# Fitting a nanobody to the strands of a bacterial I42 protein

An exposed β-strand poses a mixed chemical problem. Its backbone offers hydrogen bonds only to a well-aligned partner, while its side chains, at this site, put charged arginines right beside oily isoleucines. A binder has to accommodate all of them at once.

The target is a bacterial protein of the protease inhibitor I42 family: MIDICLGERIRIRLPENATTGYRWAIDHVDQTLIETITTEPHYPSNAVGSGGEVEFIFQSKKIGSGEIALKHWRHWEGDSSITQRFLLHFNVRS

The starting nanobody is: DVQLQASGGGSVQAGGSLRLSCVASQNIFYRFVAGWYRQVPGSQRERVALIHGGVTNYAGSVEGRFTISRDNAKNSIYLQMNNLKPEDSAVYYCRAVRENEYWGQGTQVTVSS

Modelled complex:
């Protein structure tokens, strides 16, 4: 559980190995409370075979409590391919 | 009992950089919501940045200039402060919270114009 102020951003960095075909994606977010700003891979130069991260950036737009759920999967294989889940509970306050 | 020790404060001119460190006496940062707060005399402490797992958040006044990080192997969190302004002058405290709450003793940052 984290508390943030209205208008602030939540930045989520997760490990991601691009060579496996697995990617983090949004499973669900409370779109009344937050909006997705960007999703950016951060692979170091010369990242051979492993290493790297993906960053999700959200911005709060309404006071309230909610959650962000992300999943690690191969989108073409569907939900049966999910290997990991990420869940963050958050409060937005003034 | 957990103790937090903050360091790295000092005096710099506007536009300069400083890096704050906070070391814990036990390996707690991987499980706790950790962060940096700052206070000027006569005001309440204000949150500057937080880190929890791979999650970070910043106060709007420091977004883009400050970066919080964690090194679990060293039981430490850091605050890289770039493009410092006179209004950033304060005592900076590190904090870690889960069921219990722990505060560092603070480190003074003074930014002159």
């Amino acid at each position: 559980m984290i508390d943030i102020c209205l208008g602030e951003r939540i930045r989520i960095r997760l490990p991601e190995n691009a060579t496996t075909g697995y990617r983090w994606a949004i499973d669900h977010v409370d779109q009344t409370l937050i909006e997705t700003i960007t999703t950016e891979p951060h692979y170091p130069s010369n990242a051979v075979g492993s290493g790297g991260e993906v960053e999700f950036i959200f911005q709060s737009k309404k006071i309230g409590s909610g959650e962000i759920a992300l999943k690690h999967w191969r989108h073409w294989e569907g939900d049966s391919s999910i290997t990991q889940r990420f869940l963050l509970h958050f409060n937005v306050r003034s | 009992d957990v103790q937090l020790q903050a360091s790295g404060g000092g005096s710099v001119q506007a536009g300069g950089s400083l890096r704050l460190s906070c070391v814990a006496s036990q390996n707690i940062f991987y499980r706790f919501v950790a962060g940096w707060y700052r206070q000027v005399p006569g005001s309440q402490r204000e949150r500057v940045a937080l880190i929890h797992g791979g999650v970070t958040n910043y106060a709007g006044s420091v977004e883009g200039r400050f970066t919080i990080s964690r090194d679990n192997a060293k039981n430490s969190i850091y605050l890289q402060m770039n493009n410092l302004k006179p209004e950033d002058s304060a005592v900076y405290y590190c904090r870690a919270v889960r069921e219990n709450e722990y505060w560092g003793q603070g480190t003074q940052v003074t930014v002159s114009s």

Residues are numbered sequentially along each chain, not by an antibody scheme. All structures and shifts in binding here are computed, and none has been checked by experiment.

At the start, the nanobody's CDR2 runs along a target strand, with G54 and T56 bonded backbone to backbone with target R13 and R11. Binder L50, H52 and V55 cover hydrophobic side chains, while framework residues R47 and E63 form salt bridges with target E8 and R11. This is our first working design.

## Y58R

What happens when CDR2's Y58 becomes arginine? The swap is predicted to weaken binding. The tyrosine only grazes target E8, R9 and R11, whereas the arginine brings a positive charge near R11. Repulsion may contribute, as may the loss of tyrosine's shape. Y58 stays.

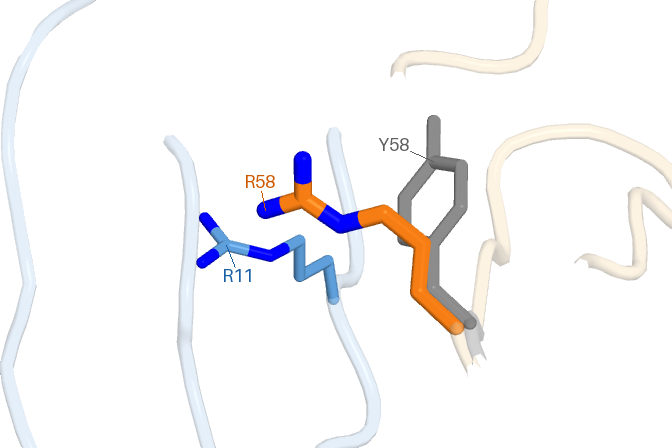
Y58R beside target R11, with the old side chain in gray, the new one in orange and the target in blue. Each close-up shows one of several predicted models, with close polar atoms joined by dashes; the description keeps to bonds found in a majority of the models.

## V55L

How does leucine fare in place of V55 in CDR2? Predicted binding falls sharply, so valine remains. It rests against target F86 and L88, while the leucine variant cannot be placed reliably on the target. The longer side chain may fit poorly, but there are no trustworthy contacts to show it.

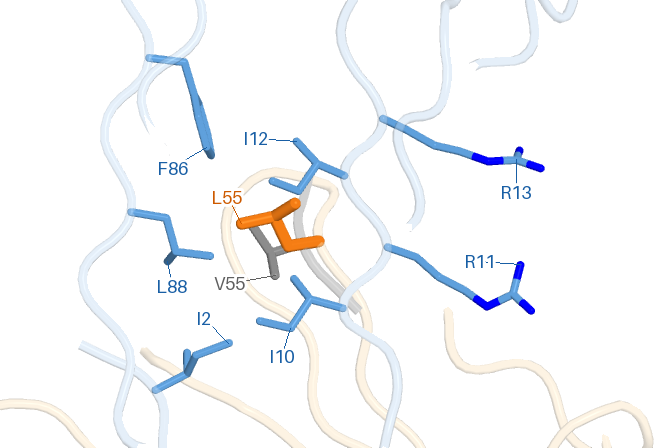
V55L laid onto the earlier design's pose, among target I2, I10, R11, I12, R13, F86 and L88.

## V33I + G54E

What comes of pairing V33I in CDR1 with G54E in CDR2? Together they are predicted to strengthen binding, and both enter the working design. Binder residue 33 stays peripheral, with isoleucine just brushing target M1. E54 keeps the backbone hydrogen bond to target R13 and adds side-chain contact with L14, which glycine cannot offer. That is a plausible source of the gain, though this variant does not separate the swaps.

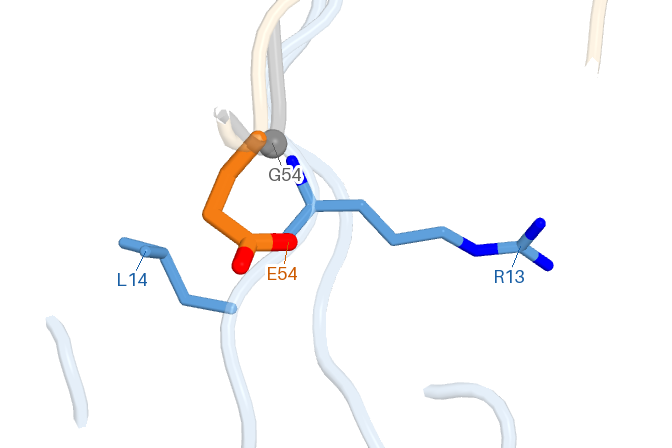
G54E with target R13 and L14.

## E54L + Y58W

Does CDR2 benefit from leucine at 54 and tryptophan at 58? The pair is predicted to weaken binding greatly and is dropped. L54 keeps the backbone bond but trades target L14 for F86. Where Y58 now leans on target R11, W58 spreads across R9, I10 and R11 and bonds to the R9 backbone.

Other contacts appear nearby, but binder H52 leaves target I2, binder N57 loses its bond to the R9 backbone, and binder E63 loses its salt bridge to R11. These losses may outweigh the gains.

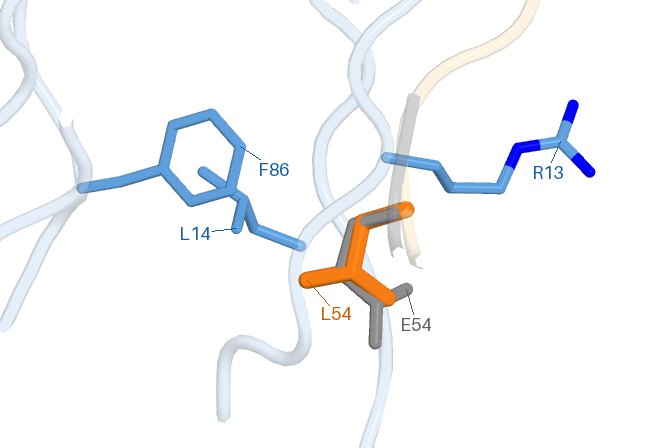
E54L with target R13, L14 and F86.

## I33V + Y58W

And if Y58W comes with a return to valine at 33? Modelled binding is again much weaker, and neither swap is kept. V33 loses the faint contact with target M1, while W58 and its neighbours rearrange just as before. The repeated pattern points to the bulky tryptophan, although it is not tested alone.

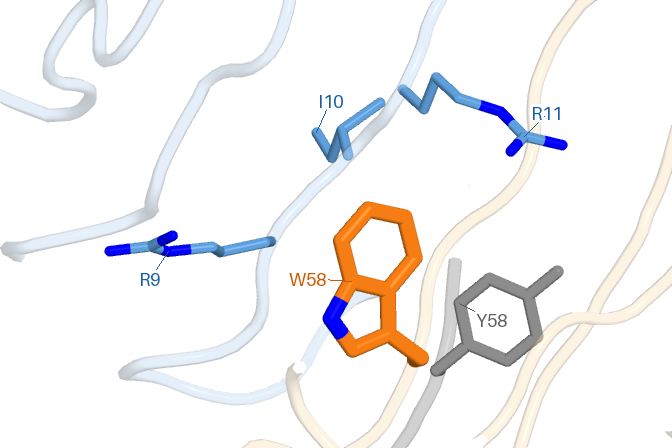
Y58W with target R9, I10 and R11.

## Y58D

What does a negative charge do at 58? Aspartate is predicted to weaken binding severely, so tyrosine stays. D58 replaces the ring's contact with target R11 by a salt bridge and bonds to the target R9 backbone. However, binder H52, N57 and E63 suffer the same losses as with tryptophan. The new salt bridge may simply displace the one from E63. With either charge faring poorly here, tyrosine's fit seems to matter more than electrostatics.

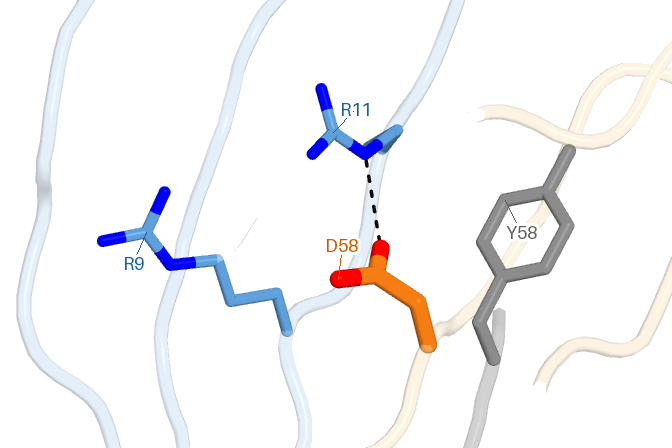
Y58D with target R9 and R11.

## E99R

Does reversing a charge in CDR3 matter? E99R leaves predicted binding about the same and is not adopted. Neither side chain engages the target consistently, which fits the outcome, although binder H52 does lose touch with target I2.

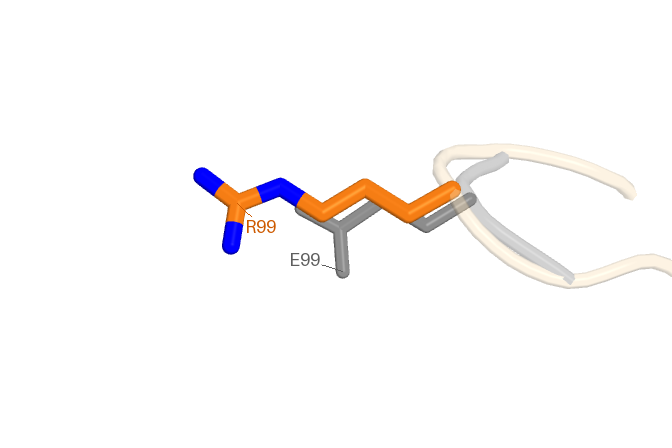
E99R, with no target residue near enough to draw.

## N57M

What if CDR2's polar N57 becomes methionine? This swap is predicted to strengthen binding, and it joins the working design. Asparagine touches target I4 and hydrogen-bonds to E8 and the R9 backbone. Methionine gives up those bonds and settles against target I2, I4 and I10. Alongside it, binder Y58 gains a backbone bond with target R9, and binder E63 also contacts R9. A flexible, nonpolar chain probably suits this isoleucine cluster better than an amide does.

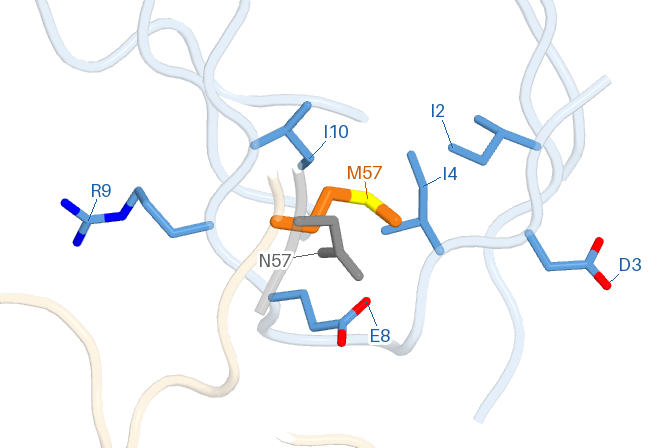
N57M among target I2, D3, I4, E8, R9 and I10.

## A59L

Is leucine useful in place of CDR2's small A59? Binding is predicted to weaken, and alanine is retained. Both residues only skim target E8. Binder R47 ends up near the similarly charged target R93, which could carry a cost, but the local contacts explain little.

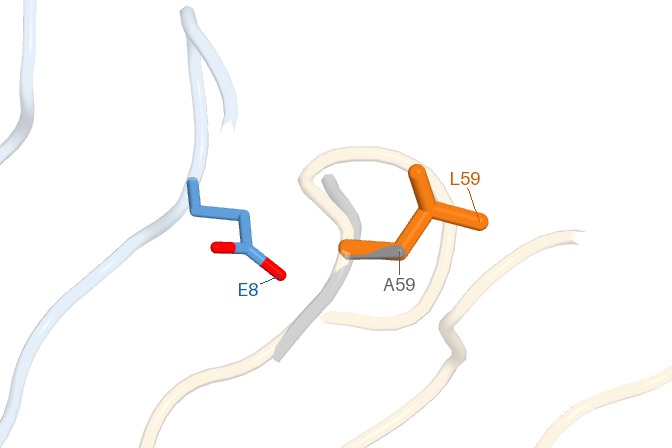
A59L beside target E8.

## V55I + T56V

How do isoleucine at 55 and valine at 56 work together? They bring a large drop in predicted binding and are set aside. In the working design, V55 touches target L88, whereas I55 also reaches I2 and F86. V56 preserves the backbone bond to target R11. These contacts do not account for the drop. Crowding at 55 or the loss of threonine's hydroxyl at 56 could be responsible.

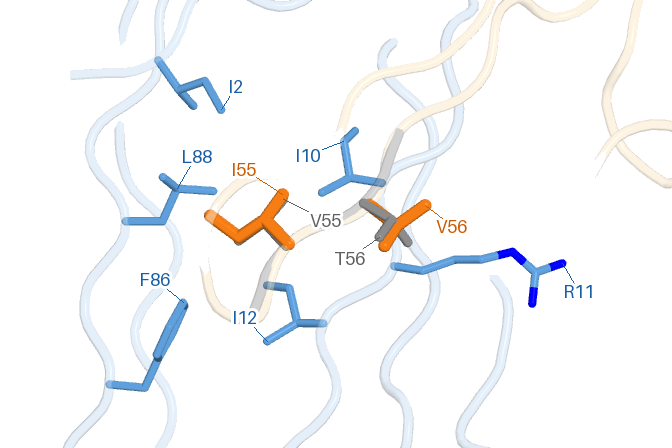
V55I + T56V among target I2, I10, R11, I12, F86 and L88.

## T56E

What about glutamate at 56? T56E is predicted to weaken binding, so threonine remains. The glutamate keeps the backbone bond, lies against target R11 and forms salt bridges with R11 and R13. Meanwhile, binder Y58 loses its contact with R11, and binder H52 leaves target I2. Surface salt bridges compete with water and may not repay the disturbed packing.

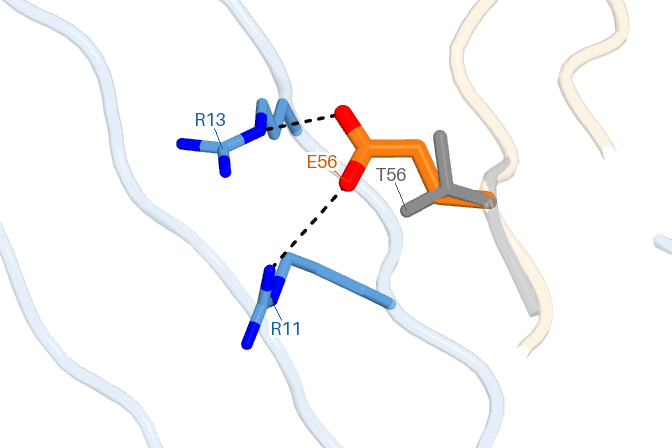
T56E with target R11 and R13.

## A59M

How does methionine compare with alanine at 59? Predicted binding is essentially unchanged, and the working design keeps A59. Despite its length, methionine makes only the same glancing contact with target E8.

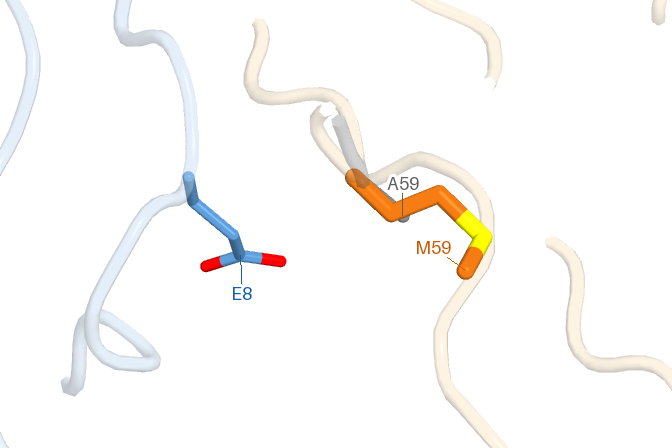
A59M beside target E8.

## A59V

And valine at the same position? A59V is predicted to weaken binding substantially and is discarded. Contact with target E8 remains marginal, so it offers no explanation. Branching might: unbranched methionine is tolerated, leucine is less so, and valine, which branches closest to the backbone, fares worst.

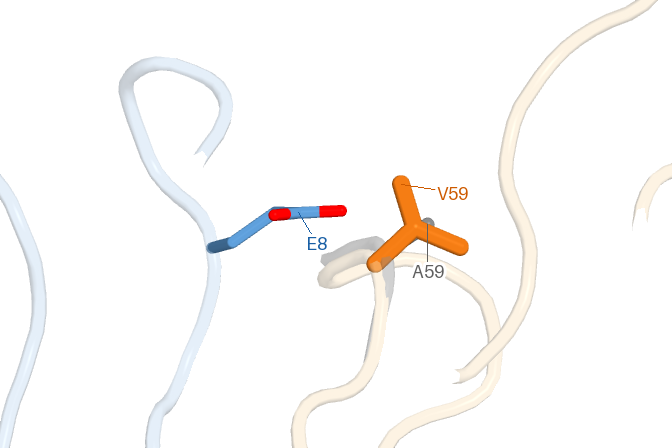
A59V beside target E8.

## E54W + T56A

What follows from enlarging 54 to tryptophan while trimming 56 to alanine? Computed binding weakens, and both swaps are left behind. The backbone bonds to target R13 and R11 survive. E54 by now touches target L14 and F86, and W54 extends that contact to P15. Binder R47 also approaches the positive target R93. The cost could lie in that repulsion, the larger ring or the missing threonine.

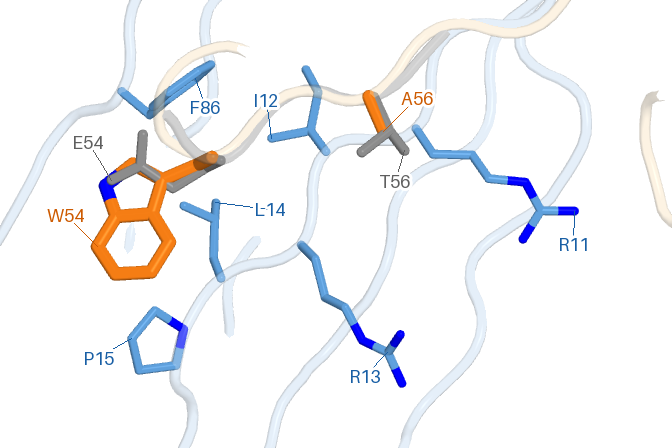
E54W + T56A with target R11, I12, R13, L14, P15 and F86.

## M57P

What does proline do at 57? It is predicted to weaken binding drastically, so M57 stays. Methionine nestles among target I2, I4 and I10, but the proline variant yields no dependable bound arrangement. Proline lacks both methionine's reach and a backbone NH, and it probably disrupts the middle of this paired strand.

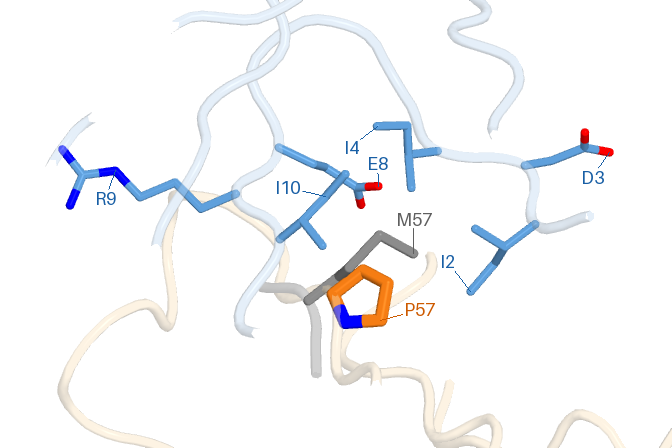
M57P with target I2, D3, I4, E8, R9 and I10.

## E54L + M57Q

How does leucine at 54 combine with glutamine at 57? The variant is predicted to bind far more weakly and is not carried forward. L54 reproduces glutamate's contacts with target R13, L14 and F86. Q57 leaves the isoleucine cluster for a hydrogen bond to the target D3 backbone, and binder Y58 loses its backbone bond to target R9. The contacts cast suspicion on glutamine, though leucine may share the blame.

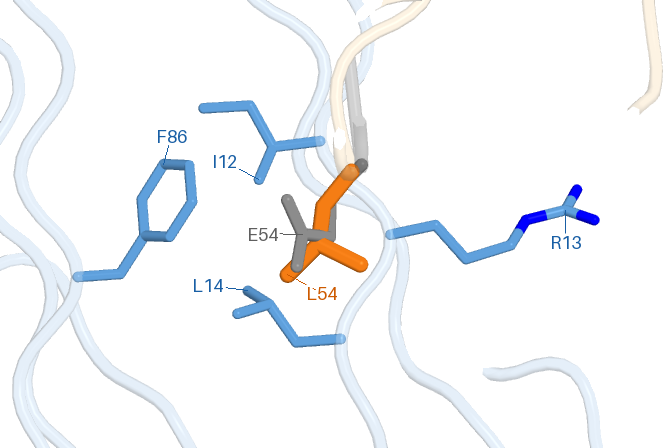
E54L with target I12, R13, L14 and F86.

## M57H

How does histidine serve at 57? Expected binding drops steeply, and methionine again remains. No reliable pose emerges to compare with methionine's hold on target I2, I4 and I10. A rigid, polar ring is plausibly a poor match for that oily surface.

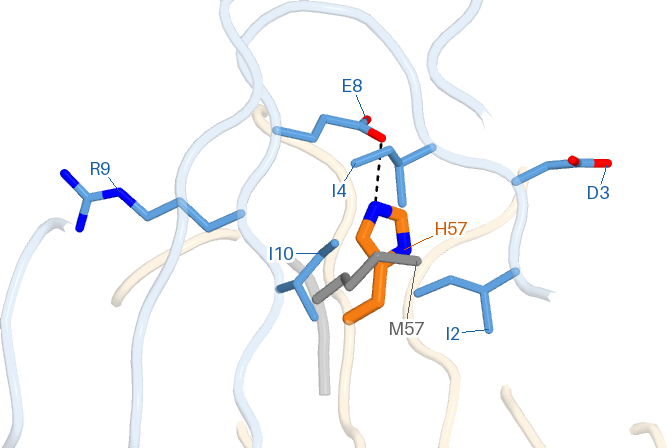
M57H with target I2, D3, I4, E8, R9 and I10.

## E54P

What does proline do at 54? E54P is predicted to strengthen binding and becomes part of the working design. Like glutamate, proline touches target L14 and F86 and keeps the backbone bond to R13, which it can accept through its carbonyl. Binder L50 and V55 regain contact with target I2 and F86, respectively. The ring may hold CDR2 in a suitable shape while presenting a nonpolar face to nonpolar neighbours.

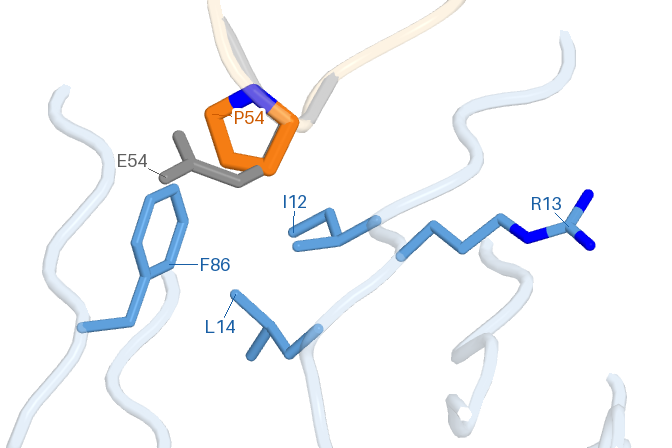
E54P with target I12, R13, L14 and F86.

## P54G

What if 54 returns to its original glycine? The reversal is predicted to weaken binding markedly, so proline is kept. The backbone bond to target R13 persists, but the contacts with L14 and F86 vanish, and binder V55 loses target L88. Lost packing and added flexibility probably both contribute.

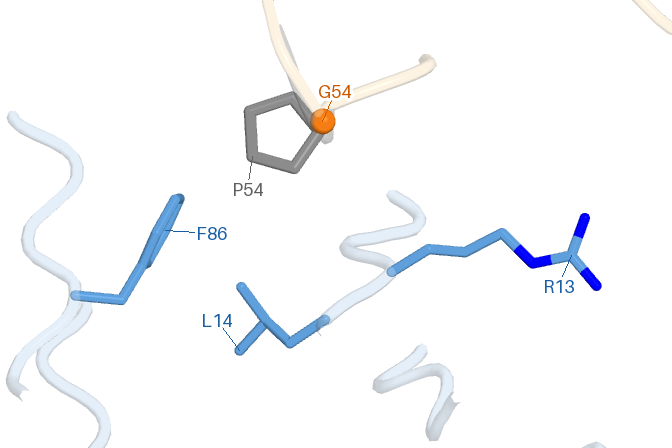
P54G with target R13, L14 and F86.

## V33I + G54P + N57M

The best design overall carries these three swaps. It is predicted to bind far more strongly than the starting nanobody, and its interface is modelled with confidence.

Its sequence is: DVQLQASGGGSVQAGGSLRLSCVASQNIFYRFIAGWYRQVPGSQRERVALIHGPVTMYAGSVEGRFTISRDNAKNSIYLQMNNLKPEDSAVYYCRAVRENEYWGQGTQVTVSS

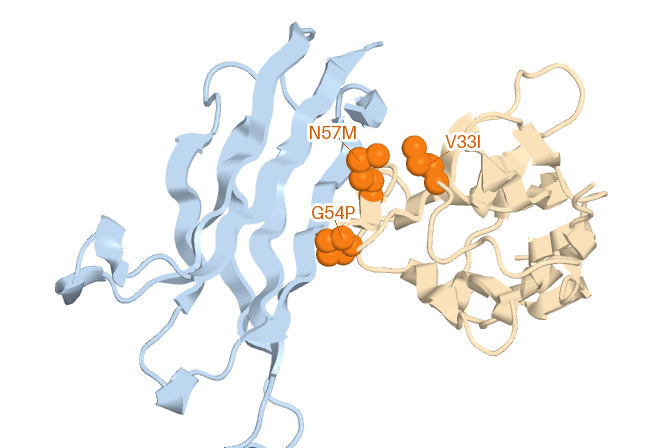
The whole final complex, with the target in pale blue, the binder in pale orange and the side chains changed by V33I + G54P + N57M as orange spheres.

## What this target wants

The predictions favor a CDR2 that pairs with the target's strand, joining the backbones of binder 54, 56 and 58 to target R13, R11 and R9. Well-fitted nonpolar side chains complete the interface: proline at 54 against target L14 and F86, valine at 55 against F86 and L88, and flexible methionine at 57 among I2, I4 and I10. Binder L50 and H52 help cover target I2.

They also favor keeping binder T56 and Y58, along with the framework salt bridges from R47 to target E8 and from E63 to target R11. Alanine suffices at 59, and binder I33 has no demonstrated benefit of its own.

The swaps to avoid, by these predictions, are glycine at 54, larger side chains at 55, proline or polar residues at 57, charge or extra bulk at 58, and branching at 59. Even the target's arginines are no invitation to add acids: at binder 56 and 58, new salt bridges come with lost contacts elsewhere and weaker predicted binding.